# Side-chain swaps in a nanobody against a zinc-ribbon domain-containing protein

The starting design was a 126-residue nanobody whose CDR3 lay along a strand of its target, a zinc-ribbon domain-containing protein from unclassified Candidatus Bathyarchaeota. All structures were model-generated, and effects on binding were predicted from them, not measured.

Target sequence: MSEKHSKSIPTQKLTGMQVVNSKGAIIGIVKDLAINPTNREVFLLIETKEGGNIEISLTDVSSIEDVILLAKSESEPPTPPLSTQTTTATIACSTCGSSLPAHAKFCAKCGSHLK

Starting nanobody: EVQLQASGGGLVQAGGSLRLSCAASGRTFSTYGMAWFRQAPGKEREFVTAINVILDSTSYTDSVKGRFTISRDNAKNTVYLEMNSLKPEDTAVYYCATGDRYSRSGVRLANYYDYWGQGTQVTVSS

Residues were numbered sequentially along each chain, not by an antibody scheme. In CDR3, Asp100 and Tyr102 paired backbone to backbone with the target strand at Glu55 and Ser57. Binder Arg104 formed a salt bridge with target Asp60, while binder Ser103, Ser105 and Tyr112 hydrogen-bonded to target Glu41. In CDR2, Ile54 rested on a hydrophobic patch of target Ile27, Ile54 and Ile56, and in CDR1, Tyr32 reached target Thr48 and Glu50.

## The flanks of the paired strand

The first design changed phenylalanine 29 to serine in CDR1 and glycine 106 to arginine in CDR3. Phe29 had grazed target Glu50, and Gly106 had no steady partner. By the model, this design was more likely to bind, and it became the incumbent, the base for further swaps. In a shifted pose, Arg106 formed a salt bridge with target Glu41, while Ser29 only brushed the surface. The new charge pair plausibly outweighed lost bonds from binder Arg101 and Ser103, although neither swap was tested alone.

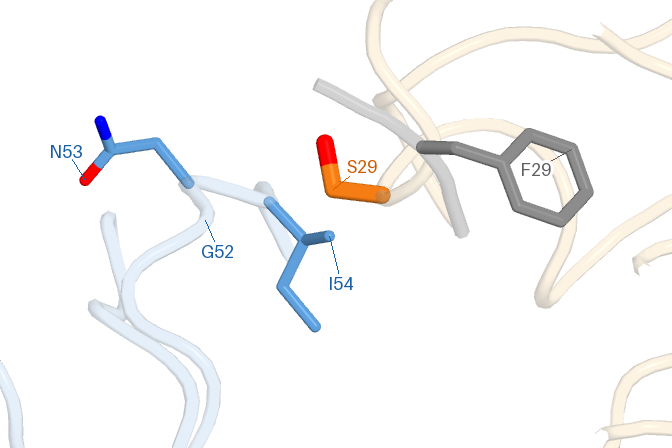
Phenylalanine 29 to serine beside target Gly52, Asn53 and Ile54, with the old side chain gray, the new one orange and target residues blue. In every panel, a dashed line is a polar contact in that particular model; some don't hold up in repeat predictions, and the text doesn't count them.

Next came serine 29 to histidine and, in CDR2, serine 57 to tyrosine. The former serine had lightly touched target Gly52 to Ile54, the latter target Ser73 and Glu74. The modelled likelihood of binding was essentially unchanged, and the incumbent stayed. His29 settled against the strand and hydrogen-bonded to the backbone of target Asn53, but Tyr57 found no partner, and contacts lost elsewhere may have cancelled any gain.

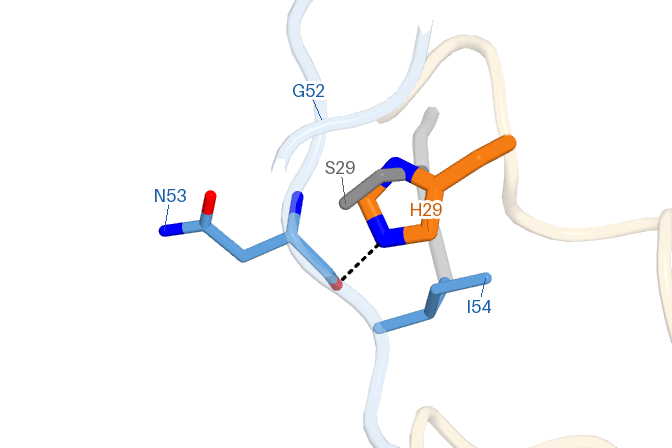
Serine 29 to histidine, with target Gly52, Asn53 and Ile54.

Another design combined serine 57 to glycine, serine 59 to lysine and arginine 106 to lysine. These CDR2 serines had skimmed the target's Ser73–Glu74 loop, and Arg106 had engaged target Glu41. The model judged it less likely to bind. Lys106 kept the salt bridge but no longer lay against the glutamate, which perhaps cost more than new contacts with target Glu76 returned. Glycine may also have loosened CDR2.

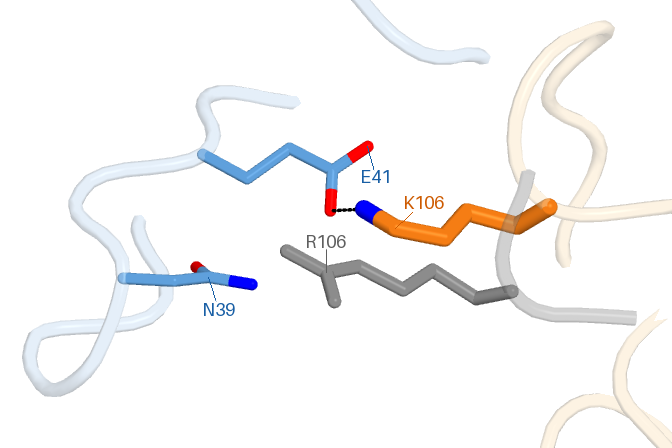
Arginine 106 to lysine, with target Asn39 and Glu41.

Tyrosine 32 to phenylalanine was tried with serine 59 to proline and tyrosine 102 to leucine. Both tyrosines had rested on target Ile54, with Tyr32 also hydrogen-bonded to target Glu50, while Ser59 had grazed target Glu74. Binding became less likely in the model. The pose moved, and Leu102 preserved the backbone pairing but left target Ile54, while Phe32 lacked the hydroxyl for target Glu50. Either loss, or the proline's rigidity, could have been responsible.

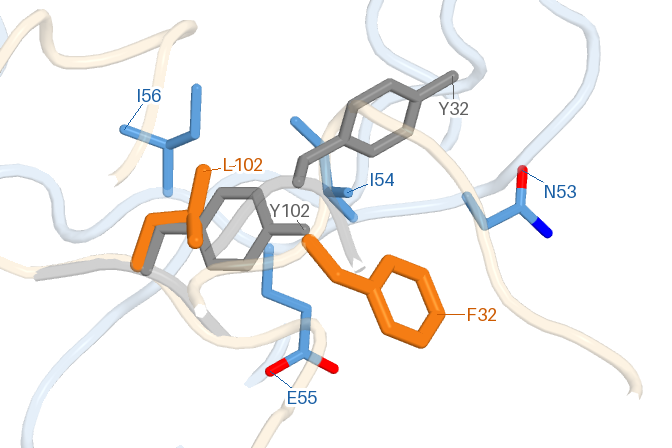
Tyrosine 102 to leucine and tyrosine 32 to phenylalanine along target Asn53 to Ile56, with the old binder laid onto the new pose.

## Target Asp60 and the neighbouring loop

One design changed serine 30 to aspartate, tyrosine 32 to histidine and arginine 104 to proline. In CDR1, Ser30 had been free and Tyr32 had met target Glu50 and Ile54. Arg104 had held target Asp60 through both side chain and backbone, and bonded to the backbone of target Ala71 and Lys72. The result was predicted to be far less likely to bind, and could not be placed reliably. Proline has neither a charge nor a backbone NH, making it the leading suspect.

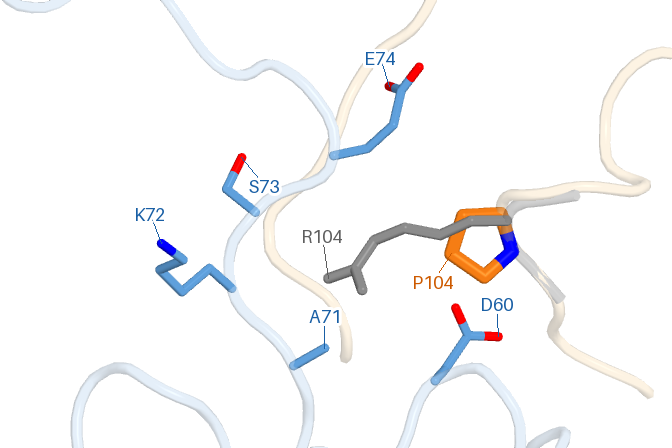
Arginine 104 to proline, laid onto the earlier design's pose near target Asp60 and Ala71 to Glu74.

Arginine 104 to tyrosine came with serine 29 to leucine and, in CDR2, threonine 58 to arginine. Unlike the closely engaged Arg104, Ser29 had merely skimmed the target strand, and Thr58 target Glu74 and Ser75. This combination was less likely to bind, by the model. In an altered pose, Tyr104 retained the backbone bond to target Asp60 and lay on target Ser73 and Glu74, perhaps partly compensating for the missing salt bridge. The other new side chains touched little or nothing.

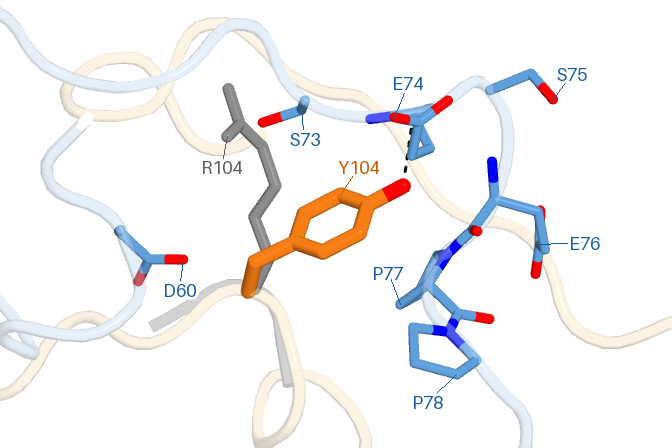
Arginine 104 to tyrosine near target Asp60 and Ser73 to Pro78, with the old binder laid onto the new pose.

The following design made the swaps serine 29 to glycine, serine 57 to aspartate and arginine 104 to lysine. Both serines had made glancing contacts, whereas Arg104 had linked target Asp60 to the nearby loop. The predicted chance of binding fell sharply. Although Asp57 gained a hydrogen bond to the backbone of target Glu74, Lys104 kept only its backbone bond to target Asp60. Positive charge alone seemed insufficient here, probably because lysine cannot match the spread of hydrogen bonds offered by arginine's flat guanidinium group.

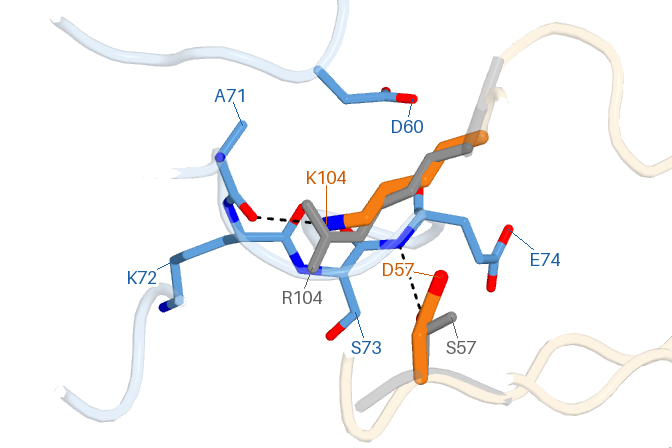
Arginine 104 to lysine and serine 57 to aspartate near target Asp60 and Ala71 to Glu74, with the old binder laid onto the new pose.

## CDR3 across the acidic face

Within CDR3, aspartate 100 to lysine accompanied arginine 101 to serine and alanine 110 to proline. Asp100 had paired with the backbone of target Glu55, Arg101 had leaned on the same residue, and Ala110 had no lasting contact. The model found this design more likely to bind, and all three swaps were carried forward. The pairing survived a change of pose, Ser101 hydrogen-bonded to target Glu55, and Ser103 regained target Glu41. Removing a negative charge beside a target glutamate may have eased repulsion.

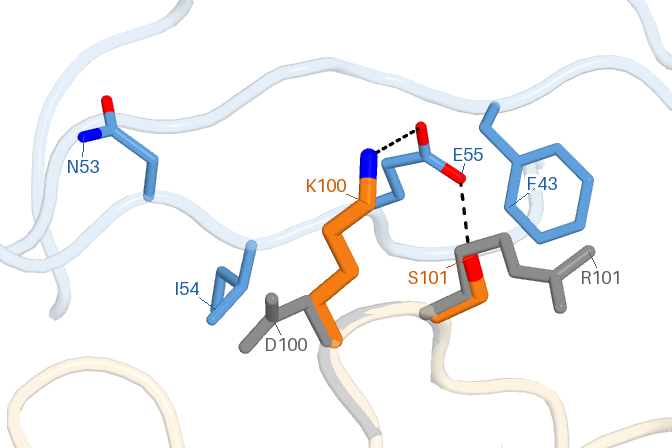
Aspartate 100 to lysine and arginine 101 to serine near target Phe43 and Glu55, with the old binder laid onto the new pose.

Serine 101 to leucine was then paired with arginine 104 to proline, replacing partners of target Glu55 and Asp60, respectively. Binding was far less likely by the model, which settled on no dependable pose. Proline again probably disrupted the contacts at target Asp60, though leucine also gave up a hydrogen-bonding hydroxyl.

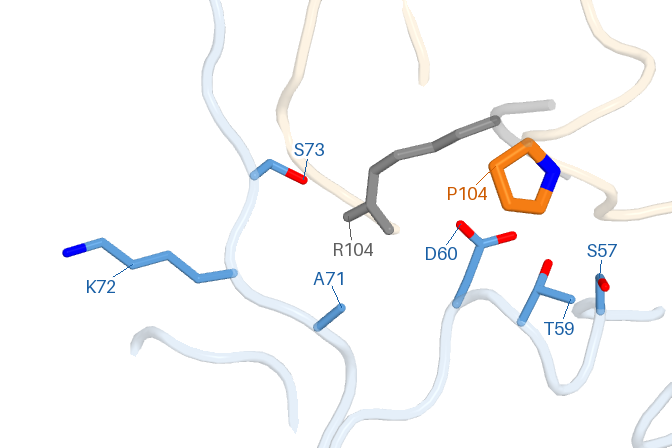
Arginine 104 to proline, laid onto the earlier design's pose near target Thr59, Asp60 and Ala71.

The next swaps were serine 105 to arginine and tyrosine 112 to phenylalanine. In the incumbent, Ser105 had only brushed target Glu41 and Thr59, and Tyr112 no longer had a steady contact. The pair raised the modelled likelihood of binding and gave a new incumbent. As the pose adjusted, Arg105 lay against target Thr59 and Phe112 against target Phe43. Aromatic packing and extra positive charge near an acidic surface may both have helped.

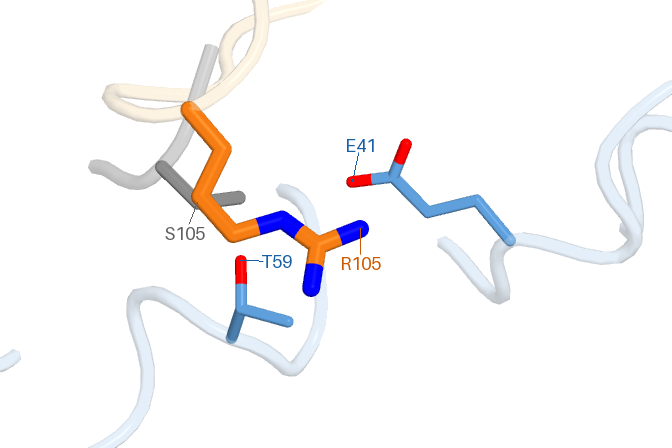
Serine 105 to arginine, with target Glu41 and Thr59.

A further design introduced tyrosine 32 to threonine, arginine 104 to leucine and arginine 106 to histidine. Tyr32 had been hydrogen-bonded to target Thr48 and Glu50, and the arginines had formed salt bridges with target Asp60 and Glu41. It emerged from the model far less likely to bind. The pose changed, leaving Leu104 and His106 with hydrogen bonds but no salt bridges, and Thr32 touching only target Ile54. The loss of charge pairing probably explained much of the decline.

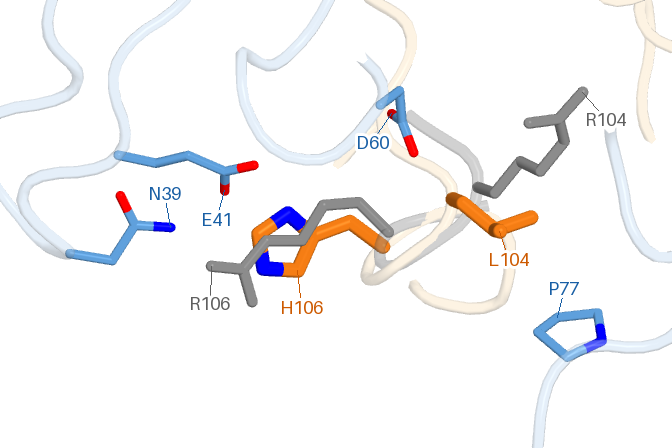
Arginine 104 to leucine and arginine 106 to histidine near target Asn39, Glu41 and Asp60, with the old binder laid onto the new pose.

## The isoleucine patch and its surroundings

Tyrosine 32 to phenylalanine returned, now with valine 107 to glutamate in CDR3. Tyr32 had contacted target Thr48, Glu50 and Ile54, while Val107 had no regular partner. The prediction was for a design less likely to bind. Phe32 kept the ring's packing but lost the hydrogen bonds, and binder Leu55 and Tyr102 came away from target Ile56. Glu107 made no steady contact, so the cause may have been the missing hydroxyl or longer-range repulsion from the acidic face.

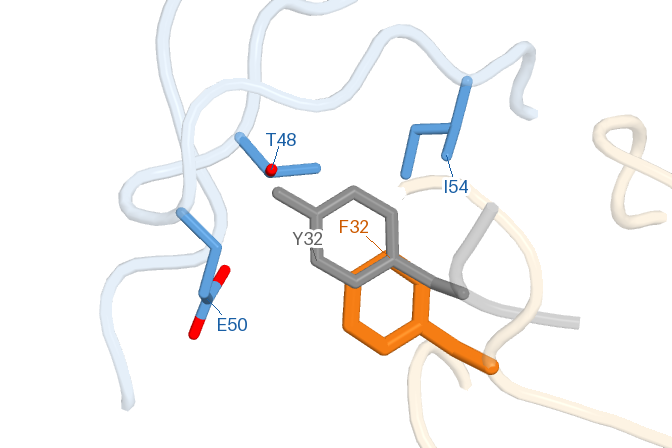
Tyrosine 32 to phenylalanine, with target Thr48, Glu50 and Ile54.

Leucine 55 to phenylalanine in CDR2 was combined with serine 103 to arginine in CDR3. Leu55 had sat on target Ile56 and Asp60, and Ser103 had hydrogen-bonded to target Glu41. The model considered binding much less likely. Phe55 reached target Leu70 and Arg103 formed a salt bridge with target Glu41, but the pose moved, and binder Ser30, Lys100 and Ser101 all lost contacts. The added bulk may have displaced the loops along the strand.

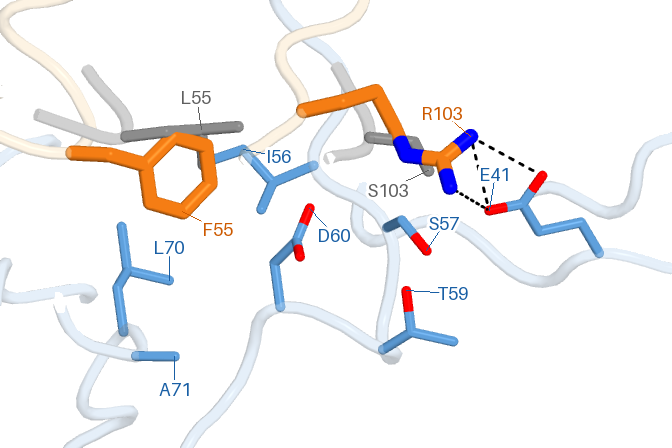
Leucine 55 to phenylalanine and serine 103 to arginine, with target Glu41, Ile56, Asp60 and Leu70.

Another design changed methionine 34 to isoleucine in CDR1, with valine 53 to tryptophan and aspartate 56 to glutamate in CDR2. Only Asp56 had steady contacts, including a salt bridge with target Lys23. More likely to bind by the model, this design replaced the incumbent. In the shifted pose, Glu56 lay on target Lys23 without the salt bridge and hydrogen-bonded to target Asn21, as did binder Ile54. Leu55 reached target Leu70, while Tyr32 released target Thr48 and Glu50. CDR2 may have been seated better, but Ile34 and Trp53 made no steady contact, leaving their part unexplained.

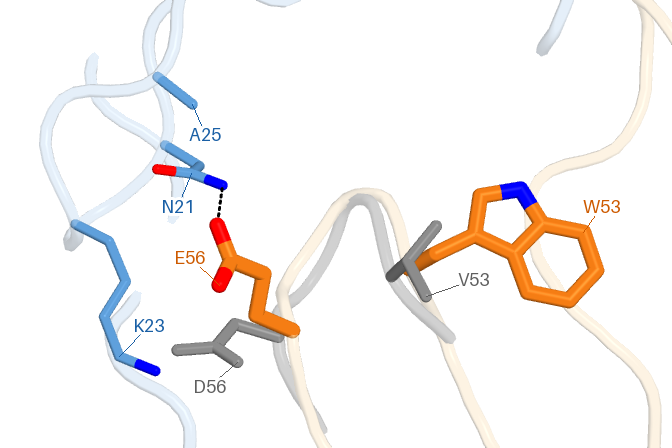
Aspartate 56 to glutamate and valine 53 to tryptophan with target Asn21, Lys23 and Ala25, the old binder laid onto the new pose.

Serine 30 to leucine was tried alongside lysine 100 to histidine and proline 110 to tyrosine. Ser30 and Lys100 had bonded to the target backbone at Asn53 and Glu55, respectively, and Pro110 had no stable contact. These swaps made binding far less likely in the model. No trustworthy pose emerged, so contacts could not identify the cause.

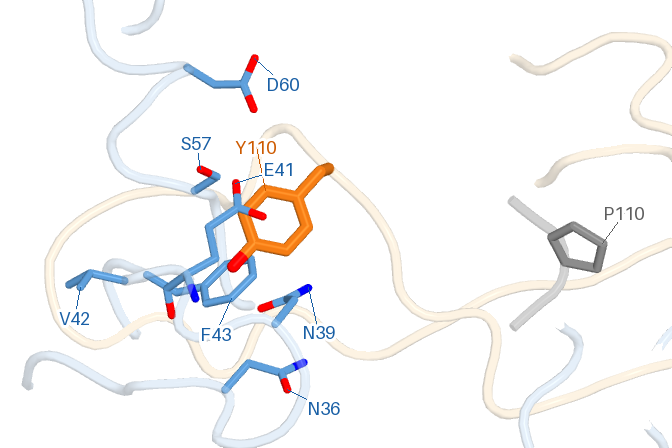
Proline 110 to tyrosine, laid onto the earlier design's pose with target Asn39, Glu41 and Phe43.

## The interface as a whole

The best design was the incumbent that acquired Ile34, Trp53 and Glu56, having inherited Ser29, Lys100, Ser101, Arg105, Arg106, Pro110 and Phe112. Its interface was confidently predicted, and by the model it was far more likely to bind than the start.

Its sequence: EVQLQASGGGLVQAGGSLRLSCAASGRTSSTYGIAWFRQAPGKEREFVTAINWILESTSYTDSVKGRFTISRDNAKNTVYLEMNSLKPEDTAVYYCATGKSYSRRRVRLPNFYDYWGQGTQVTVSS

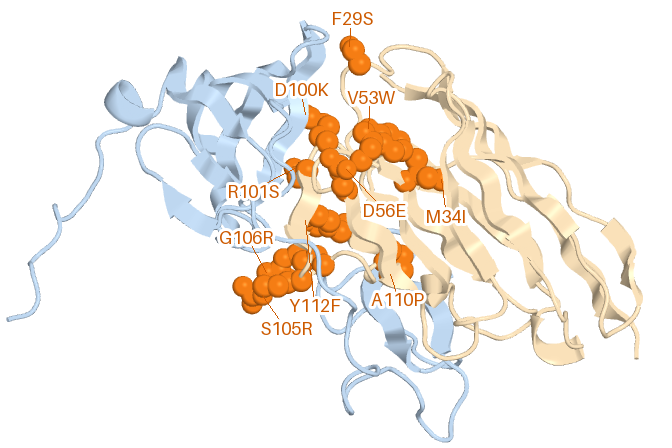
The whole final complex, with the target pale blue, the binder pale orange and side chains that differ from the start as orange spheres.

Because swaps always came in groups, preferences at single positions remained inferences. The predictions favored a CDR3 that paired with the target strand through the backbone of positions 100 and 102, with arginine at 104 for target Asp60 and at 106 for target Glu41. They also favored small polar side chains at binder positions 101 and 103, positive ones at 100 and 105, and phenylalanine at 112 against target Phe43. In CDR2, the preferred design kept aliphatic Ile54 and Leu55 at the hydrophobic patch and set Glu56 beside target Asn21 and Lys23.

The predictions weighed most consistently against replacing binder Arg104, even with lysine. They also disfavored designs that enlarged binder positions 55 and 103 together, or that replaced Tyr32, although its hydrogen bonds were absent from the best design. New salt bridges to target Glu76 did not by themselves signal a gain, and the favored designs added contacts while preserving both the strand pairing and the arginine at target Asp60.